The starting design was a 93-residue minibinder that laid its first and fifth helices against a largely helical face of a DUF2218 domain-containing protein from Pseudomonas. Every structure and effect described here was predicted, and none was measured.

Target sequence: MTISRATVQTDQPGRYILRLSKHWGHKFAVTFDNERSHIDLGDSICELVADSNALHVVLHAPDELTDELQVVIAEHLQRFAPRETQLSFVWTQDNEQGNLKA

Starting design: SSEEYRQDLFETAVRLLEDDIDKVISIIREAVKELEEKGKYPSLAKSAKNFLKSVDSGNFSDEEKVEIFKKELRGLSEKDLDYLHYILIEGLQ

Folding the sequences together gives this model.
């Protein structure tokens, strides 16, 4: 299991929480409010956390799925952006947590 | 607010169509079959069918097809537009 993170600069973090949570709520188990979301993708978990000027994205995924899911999340969030708004994603990985398979 | 969210969903659906008109129309054709079989979103199914029927009735430009889409789907509820948005995003992956 890999934990990876992206901090997305936006003055509307709640927009992305609402849009992604509603979208994936059709397919997955999702719990969310105005400030955070927890999305159970099955073998992976996507979490969103609102900050005053940023959206914090956390992905828990198997190592082999991490790159693909980072792209999927980024593409979904970009589609939810207002016209002419370009989101920037810089993914970092947590080295401390490594693989936590039971 | 509900109306701001509904309008935002509608505008996003229009943008998705403008960005890839043939693919979105293809996704809508498949979706209508399932919507009619399941019966869960009858207003969406009807509006989507009317859109496809209108688009298929002539040789329209992409711009004209976008205007037909707006005309037929503008009045959909938040619930219907939320599901439309879901099927469009899933189909475009």

From the binder's helix 1, Tyr5, Asp8 and Thr12 gathered around target Arg19, while Arg15 and Glu18 reached the target loop bearing Arg83. Helix 5 ran along the target's His23, His26, Arg79 and Phe80. This design served as the first lead, and each mutant was made from the lead current at the time.

## Mutant 1: position 89

Asparagine was put in place of binder Ile89, which rested against target His23 and Arg79. Calculations indicated that the substitution strongly disfavored complex formation. No reliable binding arrangement emerged, suggesting that a small polar amide could not supply the nonpolar packing of isoleucine.

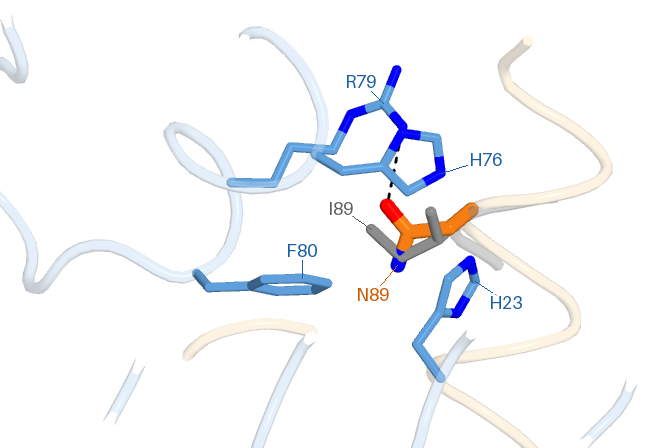
Asparagine (orange) in place of binder Ile89 (gray), with target His23, His76, Arg79 and Phe80 in blue. The close-ups each come from a single predicted structure, whose polar contacts are dashed; only those that persist from model to model count as bonds in the text.

## Mutant 2: positions 15, 83 and 89

This binder carried glutamate in place of Arg15 and phenylalanine in place of both Tyr83 and Ile89. On the target, the arginine had touched Ala81 and Arg83, the tyrosine His26, and the isoleucine His23 and Arg79. The mutant was predicted to be less able to bind.

Glu15 met target Arg83 and Phe89 met target Arg79 and Phe80, but Phe83 only grazed target His26. Binder Glu18 lost its salt bridge and Gln93 its hydrogen bond, although Glu78 gained a salt bridge. No single substitution could be blamed.

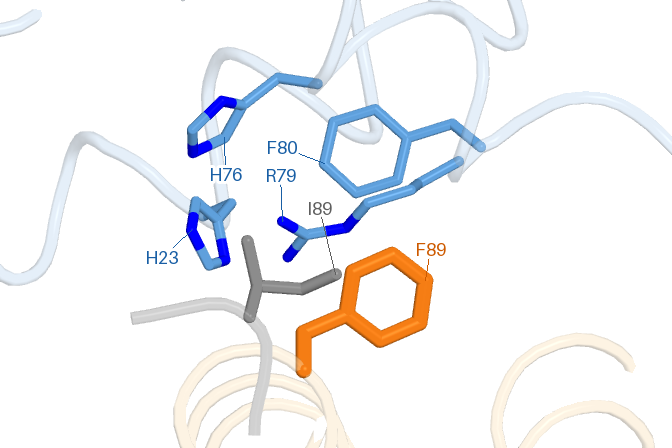
Phenylalanine in place of binder Ile89, with target His23, His76, Arg79 and Phe80.

## Mutant 3: position 82

Serine stood in place of binder Asp82, a hydrogen-bond partner of target His26. Compared with the current lead, its predicted binding was far worse. The complex could not be modelled with confidence; in this setting, the reach or charge of the carboxylate may have been needed.

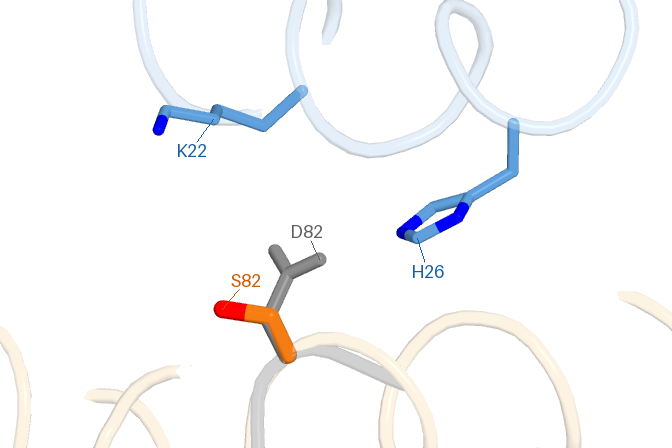
Serine in place of binder Asp82, overlaid on the earlier pose, with target Lys22 and His26.

## Mutant 4: position 83

Glutamate was put in place of binder Tyr83, which lay against target His26. According to the calculations, this strongly disfavored association. No dependable pose was found, perhaps because a flexible, charged side chain was a poor substitute for a ring beside the histidine.

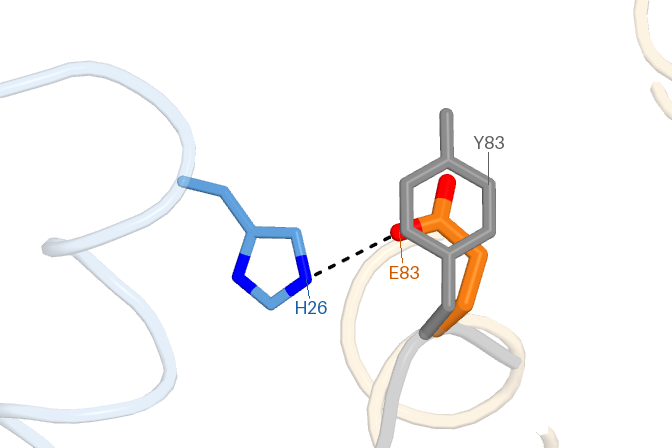
Glutamate in place of binder Tyr83, with target His26.

## Mutant 5: position 90

Asparagine took the place of binder Glu90, which packed against and hydrogen-bonded to target His23 and formed a salt bridge with target Lys27. The binder was expected to be less able to bind as a result. Asn90 only brushed the histidine and, being shorter and neutral, probably could preserve neither polar interaction.

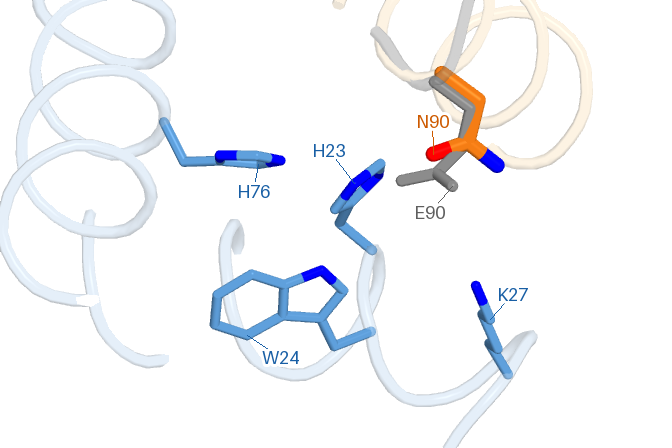
Asparagine in place of binder Glu90, with target His23, Trp24, Lys27 and His76.

## Mutant 6: position 15

Leucine stood in place of binder Arg15, which hydrogen-bonded to the backbone of target Ala81 and leaned on target Arg83. Its modelled binding was judged far worse than the current lead's. No convincing complex emerged, and a branched hydrocarbon may have been ill suited to the polar groups of this loop.

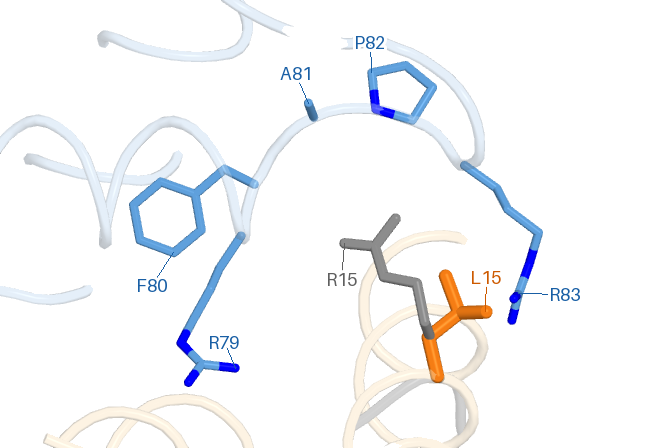
Leucine in place of binder Arg15, overlaid on the earlier pose, with target Arg79 through Arg83.

## Mutant 7: position 93

Asparagine was put in place of the binder's terminal Gln93, which packed against and hydrogen-bonded to target His76. Calculations indicated that this was roughly neutral toward complex formation, and the lead stayed unchanged. Asn93 kept the hydrogen bond without the packing, so a shorter amide apparently sufficed.

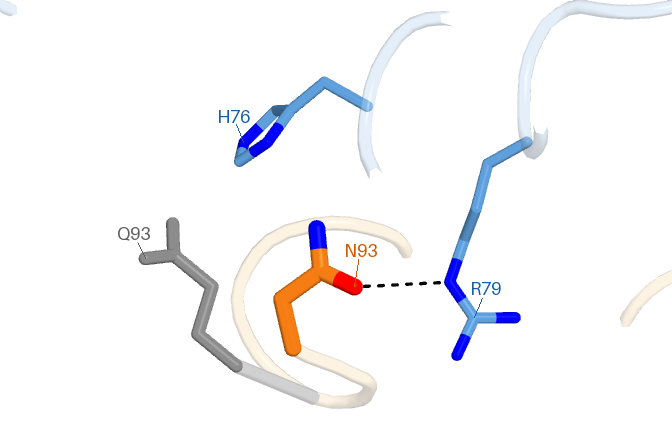
Asparagine in place of binder Gln93, with target His76 and Arg79.

## Mutant 8: positions 8, 85 and 90

The binder received tyrosine in place of both Asp8 and His85, and histidine in place of Glu90. On the target, the aspartate had paired with Arg15 and Arg19, the histidine had touched Arg19 and Phe80, and the glutamate His23 and Lys27. The mutant was predicted to be far less able to bind. It had no reliable pose. Removing two acids opposite a basic surface was a plausible cause, though added bulk could also have contributed.

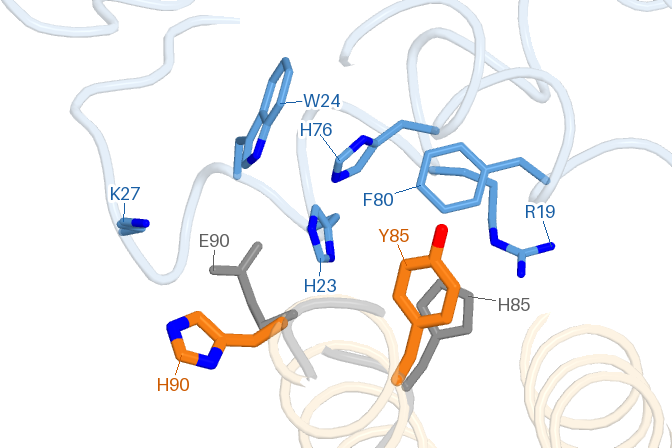
Histidine in place of binder Glu90 and tyrosine in place of His85, overlaid on the earlier pose, with target residues including Arg19, His23, Lys27 and Phe80.

## Mutant 9: position 15

Glutamate alone was put in place of binder Arg15, the partner of target Ala81 and Arg83. Predicted binding was about equivalent to that of the current lead, which was retained.

Glu15 lost the backbone hydrogen bond but still lay against target Arg83, and binder Glu78 gained a salt bridge to target Lys22. Since either charge was tolerated and leucine was not, polarity seemed to matter more than sign. The result also pointed toward one or both phenylalanines as the trouble in mutant 2.

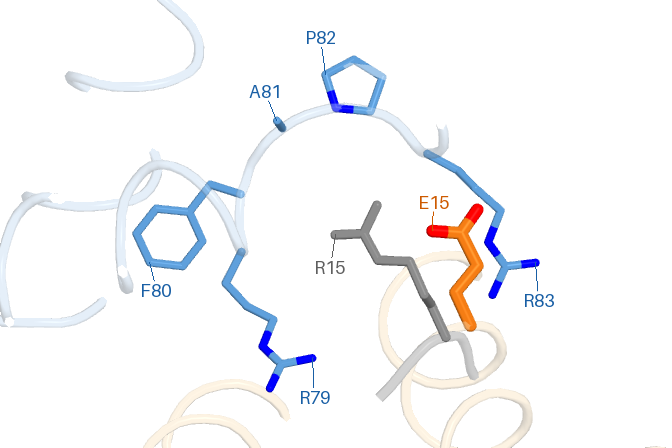
Glutamate in place of binder Arg15, with target Arg79 through Arg83.

## Mutant 10: position 21

Proline took the place of binder Ile21, a helix 2 residue with no persistent target contact. Calculations indicated that the substitution favored complex formation, and this mutant became the current lead. Pro21 made no lasting contact either, so the interface did not explain the gain; an effect on the binder's own fold was possible.

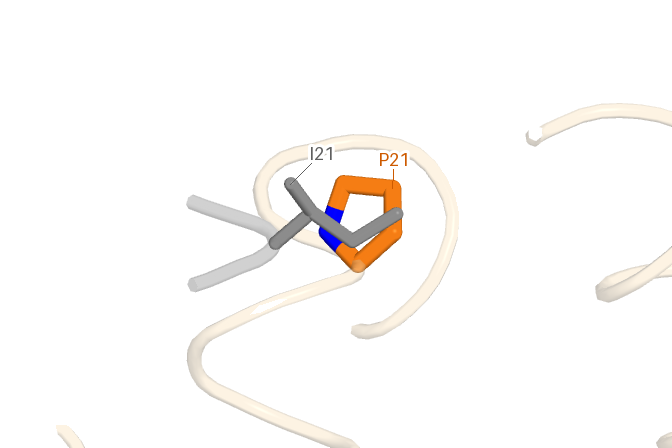
Proline in place of binder Ile21, with no target residue near enough to draw.

## Mutant 11: position 82

Serine in place of binder Asp82, the partner of target His26, was now tested alongside Pro21. It was predicted to leave the binder far less able to bind. Again no trustworthy pose emerged, so the proline had apparently not relieved the dependence on this aspartate.

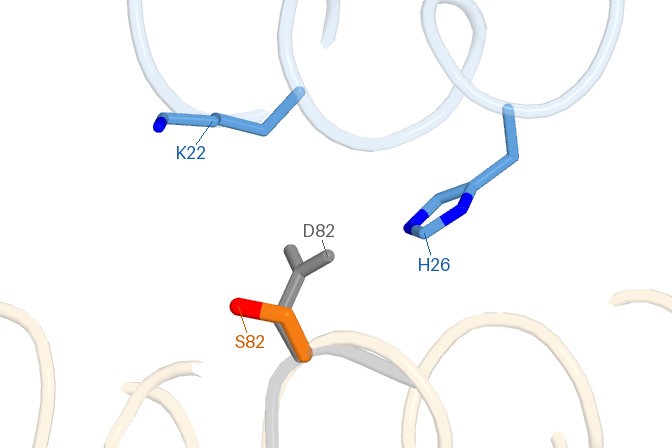
Serine in place of binder Asp82, overlaid on the earlier pose, with target Lys22 and His26.

## Mutant 12: positions 8, 18 and 90

This binder had threonine in place of Asp8, tryptophan in place of Glu18 and asparagine in place of Glu90. Between them, these acids had formed salt bridges with target Arg15, Arg19, Arg83 and Lys27. Against the current lead, computed binding was far worse. The binder could not be placed with confidence, plausibly because so much complementary charge was gone, but the individual effects were not separable.

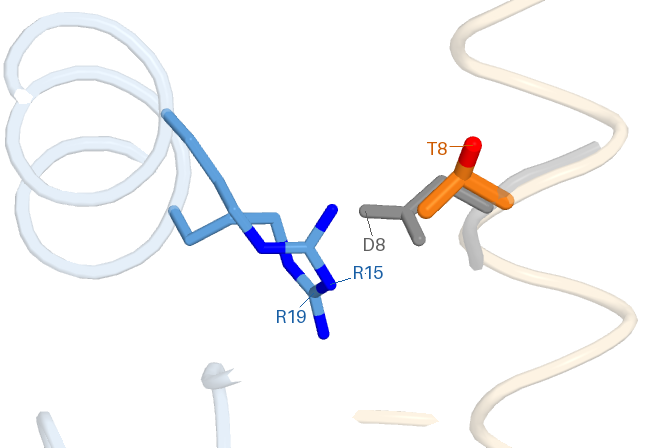
Threonine in place of binder Asp8, overlaid on the earlier pose, with target Arg15 and Arg19.

## Mutant 13: position 9

Valine was put in place of binder Leu9, which only grazed target Arg19. In the calculations this strongly favored complex formation, and Val9 joined Pro21 in the current lead.

Valine touched the arginine just as lightly, and binder Glu90 lost its contacts with target His23, so the contacts did not account for the gain. A smaller side chain may have let helix 1 settle more comfortably.

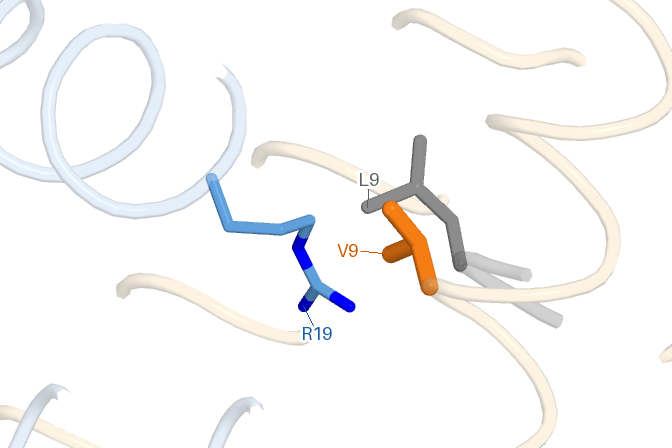
Valine in place of binder Leu9, with target Arg19.

## Mutant 14: position 86

Asparagine stood in place of binder Tyr86, which packed against target His23 and His26. The mutant was expected to be less able to bind. Asn86 hydrogen-bonded to both histidines but packed against only the first, while binder Ile89 shifted from target Arg79 to Phe80. The new hydrogen bonds apparently did not repay the loss of a broad aromatic surface.

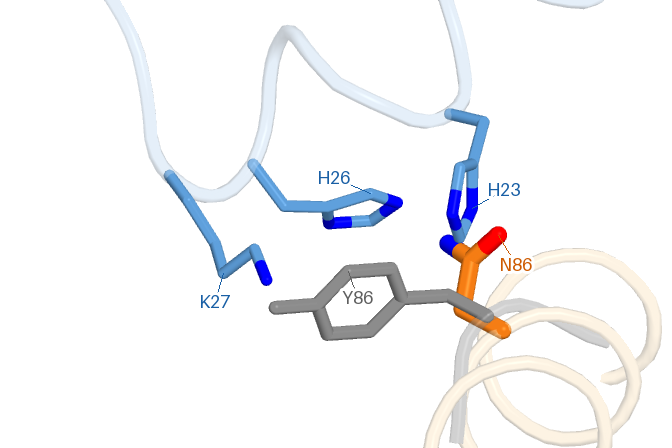
Asparagine in place of binder Tyr86, with target His23, His26 and Lys27.

## Mutant 15: position 5

Tryptophan was put in place of binder Tyr5, which in the current lead rested on target Leu18, Arg19 and Lys22. Its predicted binding was judged far worse. Trp5 touched the same residues, and binder Arg15 and Tyr83 even gained contacts with target Pro82 and His26, respectively. The contacts left the loss unexplained, although the larger ring may have fitted awkwardly.

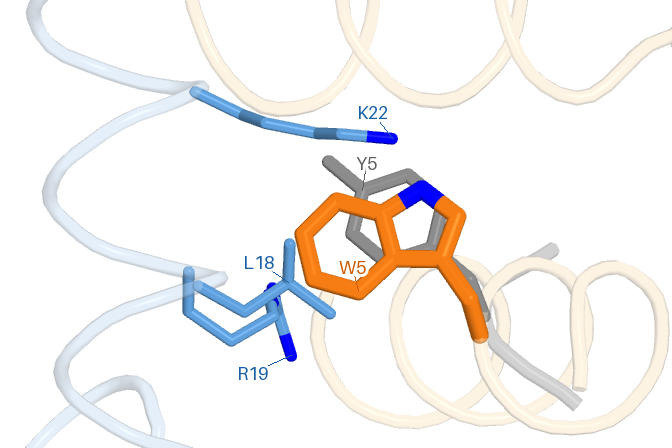
Tryptophan in place of binder Tyr5, with target Leu18, Arg19 and Lys22.

## Mutant 16: positions 40, 82 and 85

The binder received isoleucine in place of Lys40, serine in place of Asp82 and glutamate in place of His85. The lysine lay in a loop without steady target contact, the aspartate bonded to target His26, and the histidine bonded to target Arg19 and lay against Phe80. Calculations indicated that the combination favored complex formation, and all three substitutions entered the current lead.

Glu85 formed a salt bridge with target Arg19, Ser82 held target His26 through side-chain and backbone hydrogen bonds, and Ile40 stayed out of the interface. Binder Tyr83 and Ile89 gained packing, while Glu90 traded its salt bridge for a hydrogen bond to target His23. The new acid may have replaced the charge lost at position 82, making serine acceptable. However, Val9 was also absent from the earlier serine mutants, and no substitution could be credited alone.

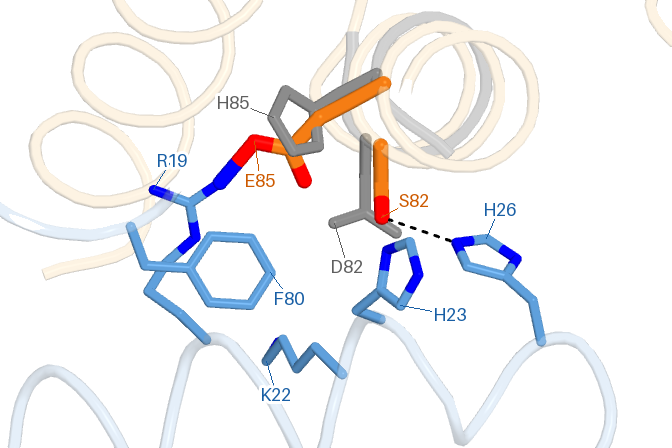
Glutamate in place of binder His85 and serine in place of Asp82, with target Arg19, Lys22, His23, His26 and Phe80.

## Mutant 17: positions 9, 15 and 82

This binder had leucine in place of Val9, lysine in place of Arg15 and aspartate in place of Ser82. On the target, the valine had brushed Arg19, the arginine had met Ala81 and Arg83, and the serine His26. The mutant was predicted to be far less able to bind.

Leu9 still grazed target Arg19, Lys15 added a bond to the backbone of target Arg79, and Asp82 lacked serine's backbone bond. Binder Glu90 regained its salt bridge, but Tyr5 and Glu78 lost target Lys22, and Tyr83 lost target His26. Mutant 13 made the leucine a likely contributor, without clearing the other substitutions.

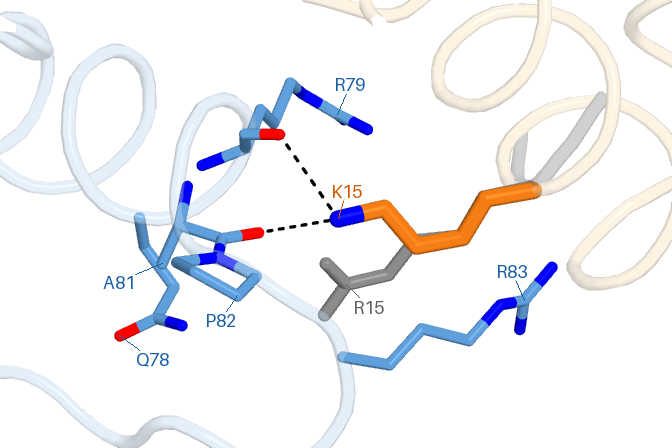
Lysine in place of binder Arg15, with target residues including Arg79, Ala81 and Arg83.

## Mutant 18: position 9

Tyrosine was put in place of binder Val9, which lightly touched target Arg19. Compared with the current lead, modelled binding was far worse. Tyr9 packed against the arginine, but binder Tyr5 and Glu78 lost target Lys22, and Ser82 lost its backbone bond to target His26. As with leucine, extra bulk here may have displaced other contacts.

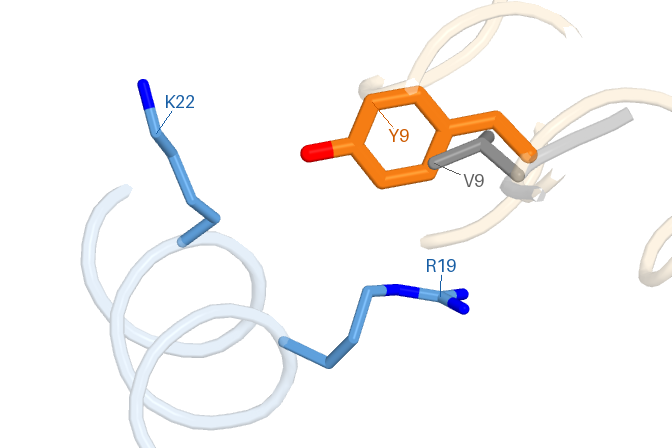
Tyrosine in place of binder Val9, with target Arg19 and Lys22.

## The resulting design

The best design was mutant 16, predicted to bind far better than the start and modelled with a confident interface. It carried Val9, Pro21, Ile40, Ser82 and Glu85.

Final sequence: SSEEYRQDVFETAVRLLEDDPDKVISIIREAVKELEEKGIYPSLAKSAKNFLKSVDSGNFSDEEKVEIFKKELRGLSEKDLSYLEYILIEGLQ

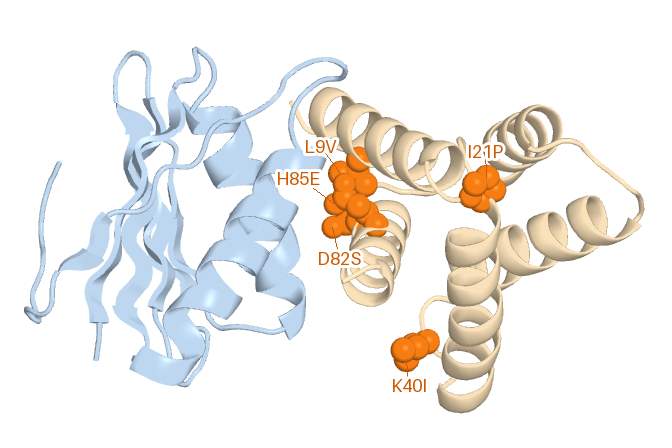
The whole final complex, with the target pale blue, the binder pale orange and side chains that differ from the start as orange spheres.

The predictions favored a binder that met this basic surface with acids: Asp8 and Glu85 at target Arg19, Glu18 at target Arg83, Glu78 at target Lys22, and Glu90 at target His23 and His76. They also favored rings at binder positions 83 and 86 against target His26, isoleucine at 89 and tyrosine at 5. Binder position 15 suited a long polar side chain, and 93 accepted either amide. Compact valine at 9 and proline at 21 helped despite little or no target contact.

The predictions argued against stripping acids from the interface, putting asparagine at binder positions 86 or 89 or glutamate at 83, placing leucine at 15, and enlarging 5 or 9. Serine at 82 was favored only in the company of Val9, Ile40 and Glu85, so its value appeared to depend on the rest of the binder.